# Reading a Nanobody Interface on a SnoaL-like Protein

The starting design is a nanobody that sits against a patch of helix, strand and loop on its target, a SnoaL-like domain-containing protein from Acetobacteraceae.

Target sequence: MTHEQIIRDMFSTFTNFDADLDALLGFMTPDYRQCVDGHAMTLSAFQTHTRALRATLSRLEIDIQHIVCEGDKAATVHLARVTRFSGEESLIKVVAFYQFREGRICLVDELTHLLKGTEKDQDLGALQ

Starting nanobody: EVQLVESGGGLVQAGGSLRLSCVASGITISKRIMAWYRQPPGNERDWVATINKDATGYADSVKGRFTVSRDNAKNTLYLQMNSLEPEDTATYYCWDKKYEIWGQGTLVTVSS

This is the structural model for those sequences.
Amino acid sequence: MTHEQIIRDMFSTFTNFDADLDALLGFMTPDYRQCVDGHAMTLSAFQTHTRALRATLSRLEIDIQHIVCEGDKAATVHLARVTRFSGEESLIKVVAFYQFREGRICLVDELTHLLKGTEKDQDLGALQ
Amino acid sequence: EVQLVESGGGLVQAGGSLRLSCVASGITISKRIMAWYRQPPGNERDWVATINKDATGYADSVKGRFTVSRDNAKNTLYLQMNSLEPEDTATYYCWDKKYEIWGQGTLVTVSS
């Protein structure tokens, strides 16, 4: 399975709120680190983050605009379209860098920029 | 057959409290994303609160006053409503996200 396909499958699982969180965490190494706009998360913090998102958002869609992969590294430019249970929609542009180890993601380092929405949406990427 | 049945609605004075119940059958609520919505008279259905395992989310209008919880042994979802205001008057609905199933609703009337 290519690193591109791993990223696409990970996002498919991340946005499927019916999927078991263990399936999502299986894409990452145990020592996984994520940085979102300078805020760092461990794997357990990412699990907590995902549970909080699923209690805040009724829907999350990821639209990958660009993806490049080379060796154990990758980068994406993608859009996150989020819908709150209230029905409010927001659009966030994300630039992310990925590192892999043995077919699993060990690092995600990303910057996010709110394209459409309110100031409360600027912190969704690090919600706990 | 999946069913959600709300109860506990009624007439209460402003400042009072009520606890709503939603008894589920055909699903196990401990594994579900479930929510409370409400429909004020003559208005659209509005989101109130969501529970996903131990994570919860609340509409701004009810934060600090309402608490969503569940009793897994009774397969029942609760909404504890404190410091009720006339603006909380609505029919309250329980909702299961996966199957998009609604209960029949329970009416809460808050008088001044």

Every complex here is a computed model, and every outcome a prediction rather than a measurement. Numbering runs sequentially along each chain, without an antibody scheme.

The binder's CDR2 loop lies along the target's helical R51, R54 and A55, while CDR3 reaches target D18 and S58. In CDR1, I33 rests on target F17. Binder W47, T50, W95 and K97 gather around target F85.

## 1. Position 52

Q: What happens when the binder goes from N to D at position 52, in CDR2?

A: The modelled interface deteriorates sharply, so the starting sequence remains the working design. N52 hydrogen-bonds to the backbone of target R51 and rests against target R54 and A55. The variant has no reliable pose. Aspartate cannot donate a hydrogen bond as asparagine does, which may outweigh any attraction to the arginines.

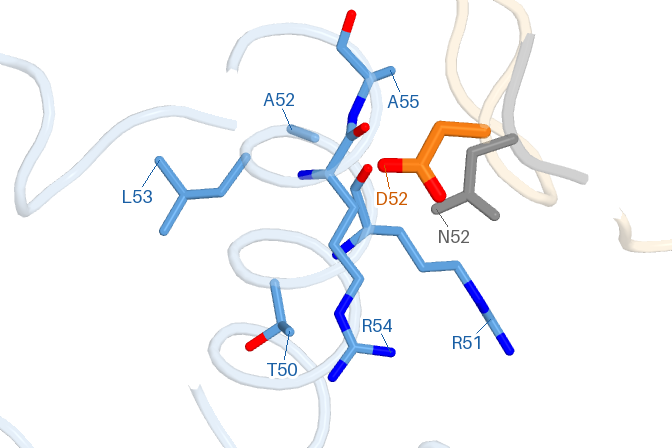
N (gray) to D (orange) at position 52, overlaid on the earlier pose, with target residues including R51, R54 and A55 in blue. Throughout, dashed lines are the polar contacts of just the one model drawn; the text goes by what most predictions agree on, which may be fewer bonds.

## 2. Position 97

Q: How does K to H at position 97, in CDR3, fare?

A: It improves the modelled interface and enters the working design. K97 lies against target S58 and F85 and hydrogen-bonds to the S58 backbone. Histidine gives up that packing but keeps the bond and adds another to target D18. Its two ring nitrogens plausibly suit it to bridging these polar partners.

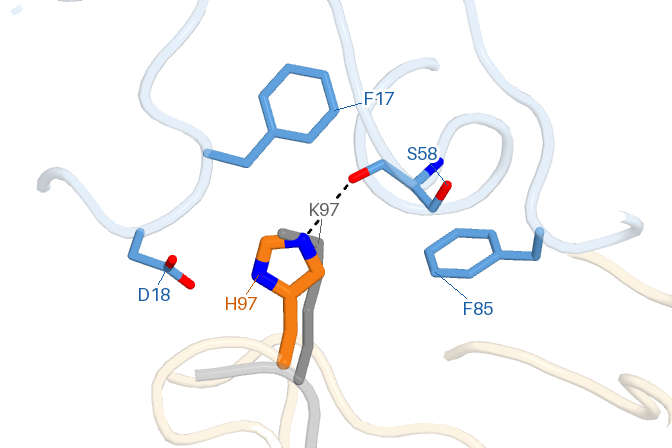
K to H at position 97, with target F17, D18, S58 and F85.

## 3. Position 54

Q: What follows from D to R at position 54, in CDR2?

A: The modelled interface deteriorates severely, and the edit is dropped. Binder D54 forms a salt bridge with target R51, whereas the variant cannot be placed with confidence. A long, positive side chain beside the target's arginines probably brings repulsion.

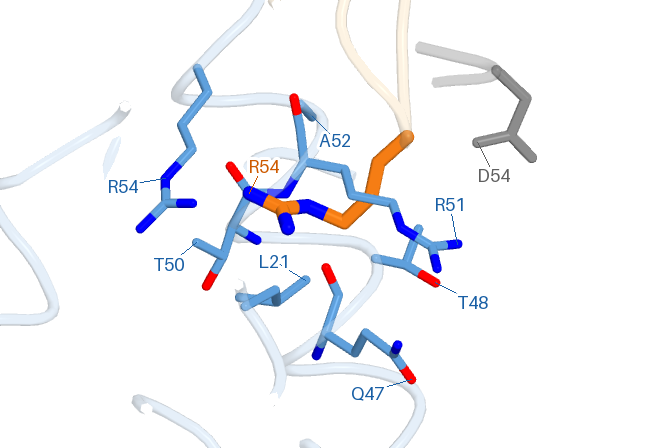
D to R at position 54, overlaid on the earlier pose near target L21, R51 and R54.

## 4. Position 50

Q: What about T to I at position 50, also in CDR2?

A: Threonine stays, because the modelled interface deteriorates greatly. Binder T50 touches both A55 and F85 of the target; with isoleucine, no dependable arrangement emerges. Both side chains are branched, but isoleucine is larger and lacks the hydroxyl, so crowding or lost polarity could be responsible.

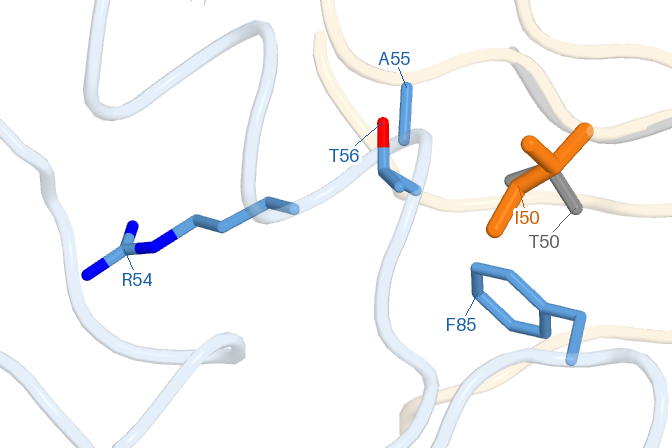
T to I at position 50, overlaid on the earlier pose near target A55, T56 and F85.

## 5. Position 55

Q: What does A to I at position 55, in CDR2, do?

A: The modelled interface holds about level, and alanine is retained. Binder A55 touches only target R51, while isoleucine also reaches target R54 and A55. Elsewhere, binder I33 and Y37 gain contacts with target F85, but I33 loses target R54 and binder T50 loses target A55. Binder N52 switches its backbone partner from target R51 to F17. Gains and losses appear to cancel.

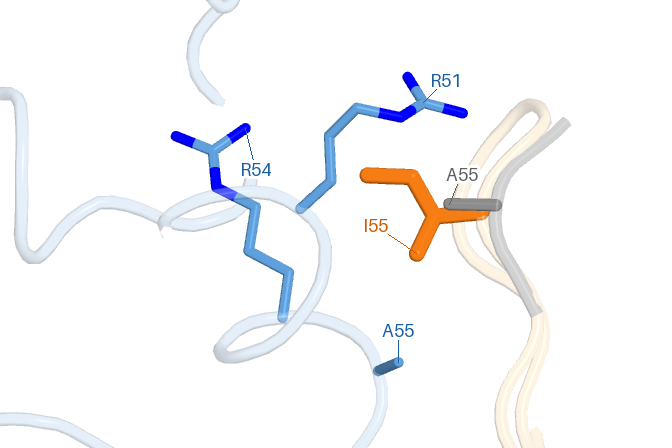
A to I at position 55, with the old binder overlaid on the new pose beside target R51, R54 and A55.

## 6. Position 54

Q: Where does D to N at position 54 lead?

A: The modelled interface is essentially unchanged, and the working design keeps aspartate. The salt bridge to target R51 gives way to a glancing contact. This suggests that the negative charge is dispensable here when a neutral residue of similar shape replaces it.

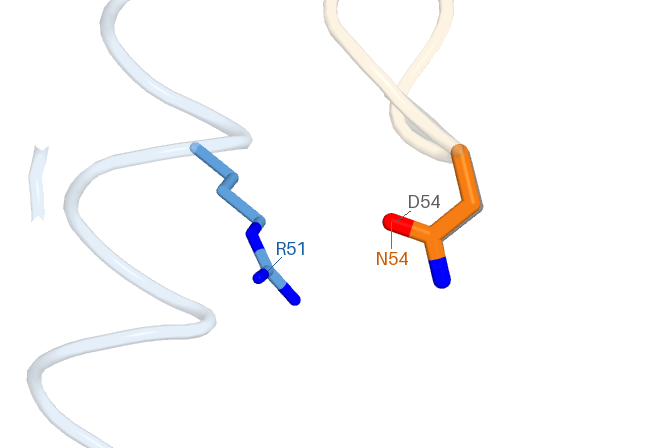
D to N at position 54, with target R51.

## 7. Position 55

Q: How does the design respond to A to E at position 55?

A: Its modelled interface deteriorates markedly, so the edit is discarded. Like alanine, glutamate rests on target R51, forming no salt bridge. Binder N52 loses its hydrogen bond to R51 and its contact with target A55. Much of the rearrangement also occurs with the tolerated isoleucine, so the cost may lie in bringing an unpaired charge into the interface.

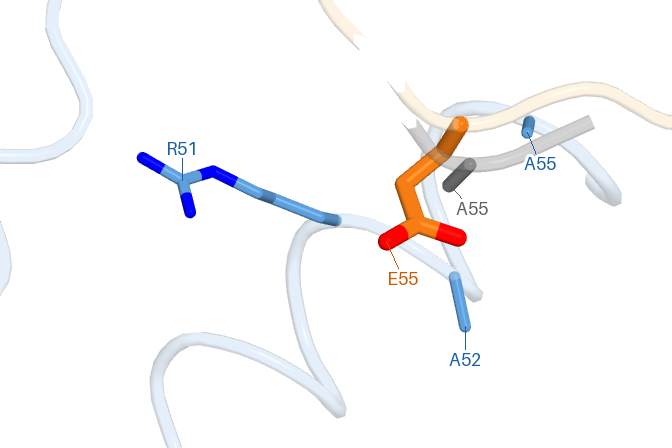
A to E at position 55, with target R51, A52 and A55.

## 8. Position 33

Q: What comes of I to L at position 33, in CDR1?

A: A large deterioration of the modelled interface leaves isoleucine in place. In the working design, I33 lies against target F17 and R54; the variant finds no convincing pose. Leucine is equally large and similarly hydrophobic, so the location of the branch seems to matter.

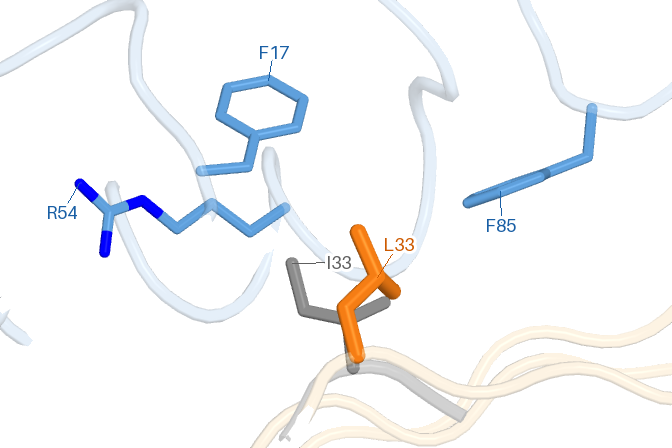
I to L at position 33, with target F17, R54 and F85.

## 9. Position 33

Q: And I to P at position 33?

A: The modelled interface deteriorates steeply, and I33 stays. The pose is too uncertain to show what replaces its contacts with target F17 and R54. Proline has less reach and constrains the backbone, either of which could disturb the fit.

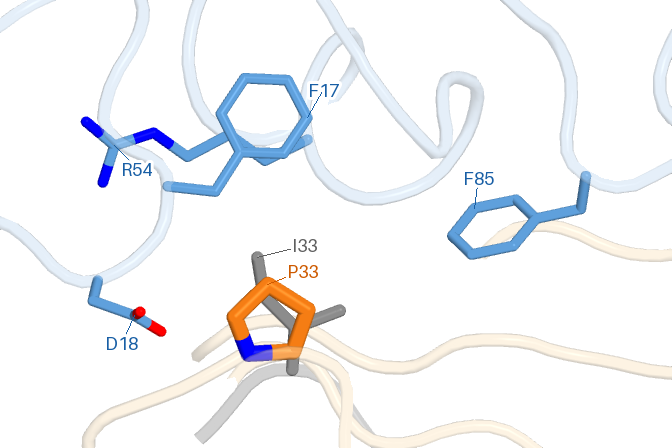
I to P at position 33, with target F17, D18, R54 and F85.

## 10. Positions 34 and 57

Q: What happens with M to L at position 34, in CDR1, together with G to A at position 57, in CDR2?

A: The modelled interface improves, and both edits are carried forward. Neither residue at 34 makes lasting contact with the target. At 57, glycine only grazes target A55, while alanine settles against it; meanwhile binder I33 loses target R54. The added methyl group might help, as might altered packing inside the nanobody, but neither edit is tested alone.

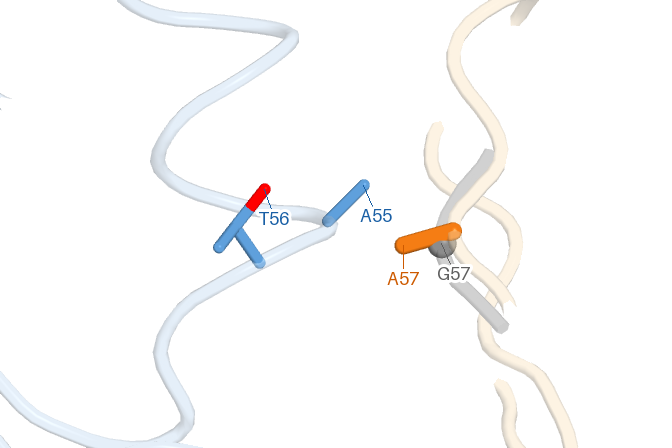
G to A at position 57, with target A55 and T56.

## 11. Position 50

Q: How does T to L at position 50 turn out?

A: The modelled interface deteriorates heavily, and threonine is kept. The binder adopts a different pose, in which leucine meets target R51 and A52 in place of threonine's partners, A55 and F85. Together with the isoleucine variant, this suggests that the original site poorly accommodates a larger, purely hydrophobic residue.

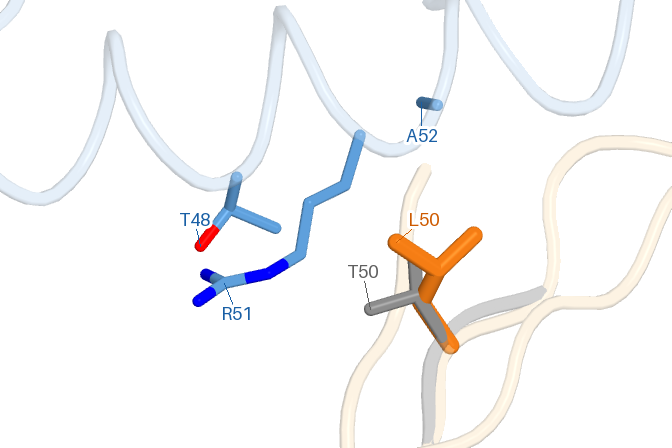
T to L at position 50, with the old binder overlaid on the new pose beside target T48, R51 and A52.

## 12. Position 52

Q: What is the effect of N to Y at position 52?

A: Tyrosine improves the modelled interface and joins the working design. Asparagine's bond to the target R51 backbone and its contact with target A55 disappear. Instead, Y52 lies against target R51 and R54 and hydrogen-bonds to R54. Aromatic rings pair well with arginines, which likely helps. New packing also joins binder I33, D54 and H97 to target R54, R51 and S58, respectively.

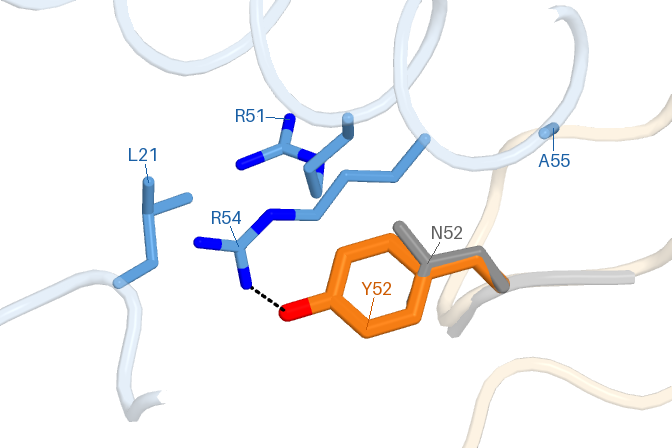
N to Y at position 52, with target L21, R51, R54 and A55.

## 13. Position 55

Q: What does A to K at position 55 bring?

A: The modelled interface deteriorates sharply, so alanine remains. The pose shifts: lysine gives up alanine's contact with target R51 and merely brushes target A55, while binder D54 loses its packing against R51. Repulsion from the arginine is plausible, though glutamate's result suggests that either charge is unwelcome.

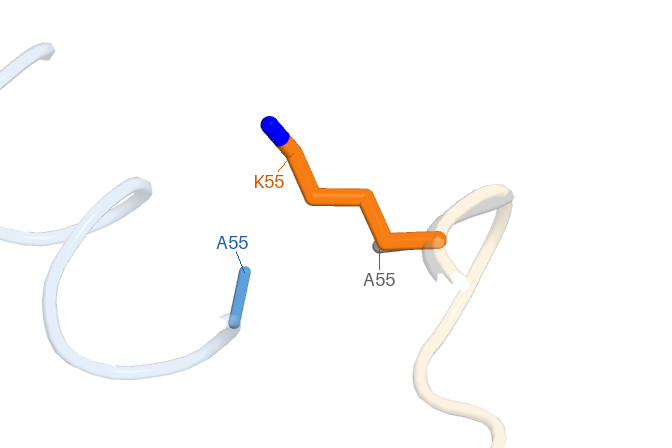
A to K at position 55, with the old binder overlaid on the new pose beside target A55.

## 14. Position 31

Q: How about K to N at position 31, in CDR1?

A: The modelled interface deteriorates greatly, and lysine is retained. Neither side chain consistently touches the target. Even so, binder H97 loses its bond to target D18 and its packing with S58, and binder D54 no longer nestles against target R51. The contacts do not explain how position 31 causes this.

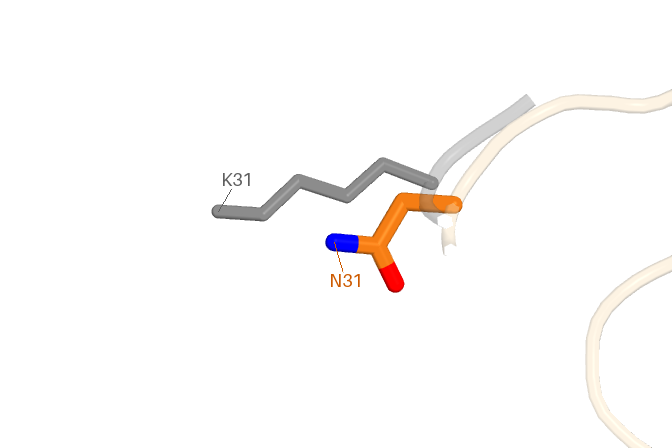
K to N at position 31, with no target residue near enough to draw.

## 15. Position 52

Q: What results from Y to L at position 52?

A: Tyrosine stays, as the modelled interface deteriorates severely. Leucine still touches target R51 and R54 but cannot make the hydrogen bond to R54. The packing that binder I33, D54 and H97 gain with tyrosine vanishes, and binder K53 brings its positive charge near target R51. Hydrophobic bulk apparently cannot substitute for the ring and its hydroxyl.

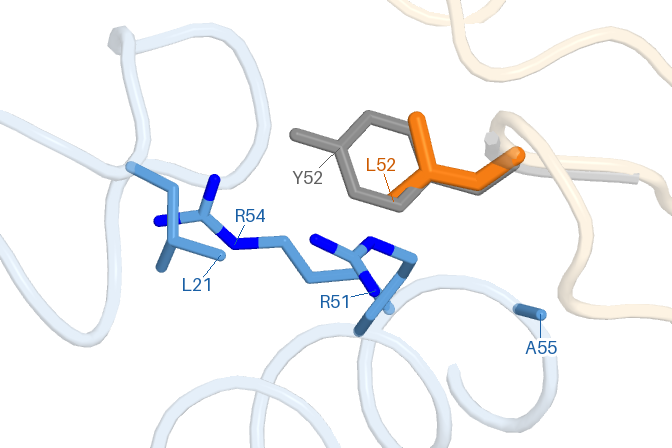
Y to L at position 52, with target L21, R51, R54 and A55.

## 16. Positions 52 and 54

Q: What if Y to L at position 52 is combined with D to P at position 54?

A: The modelled interface deteriorates by a wide margin, and neither edit is kept. Leucine again touches both target arginines without the hydrogen bond. Proline only skims target R51, losing aspartate's salt bridge and packing, and binder K53 loses its packing there too. Since leucine alone is very damaging, proline's own effect is unclear.

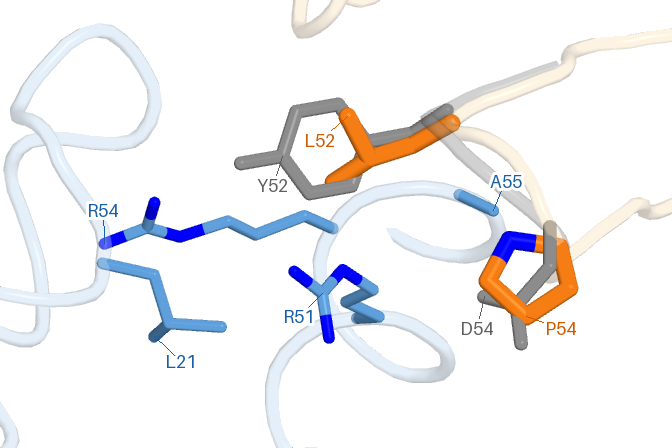
Y to L at position 52 and D to P at position 54, with target L21, R51, R54 and A55.

## What this target wants

The best design overall is variant 12: EVQLVESGGGLVQAGGSLRLSCVASGITISKRILAWYRQPPGNERDWVATIYKDATAYADSVKGRFTVSRDNAKNTLYLQMNSLEPEDTATYYCWDHKYEIWGQGTLVTVSS

It carries M to L at position 34, N to Y at position 52, G to A at position 57 and K to H at position 97. Its interface is modelled with confidence and improves greatly on the start.

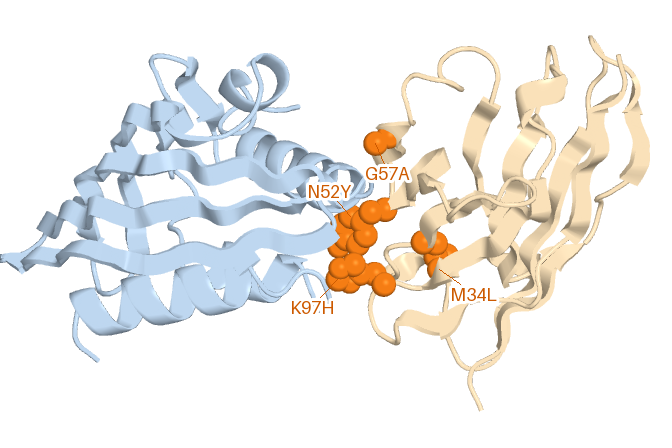
The final complex, with the target pale blue, the binder pale orange and the edited side chains as orange spheres.

Along the target's R51 and R54, the predictions favor a binder with an aromatic, hydrogen-bonding tyrosine at 52. Beside it, they support aspartate at 54 and alanine at 55, with asparagine and isoleucine, respectively, tolerated in an earlier working design. Between target D18 and S58, they favor histidine at 97, which bonds to both.

Around target F17 and F85, the modelled packing comes from binder I33, W47, T50 and W95. Isoleucine's shape at 33 and the small threonine at 50 are preferred to the alternatives tried; the tryptophans are untested. Binder L34 and A57 are favored as a pair.

The predictions argue against aspartate or leucine at binder position 52, arginine at 54, either charge at 55, larger hydrophobic residues at 50, and leucine or proline at 33. They also favor keeping binder K31, although it has no steady partner on the target.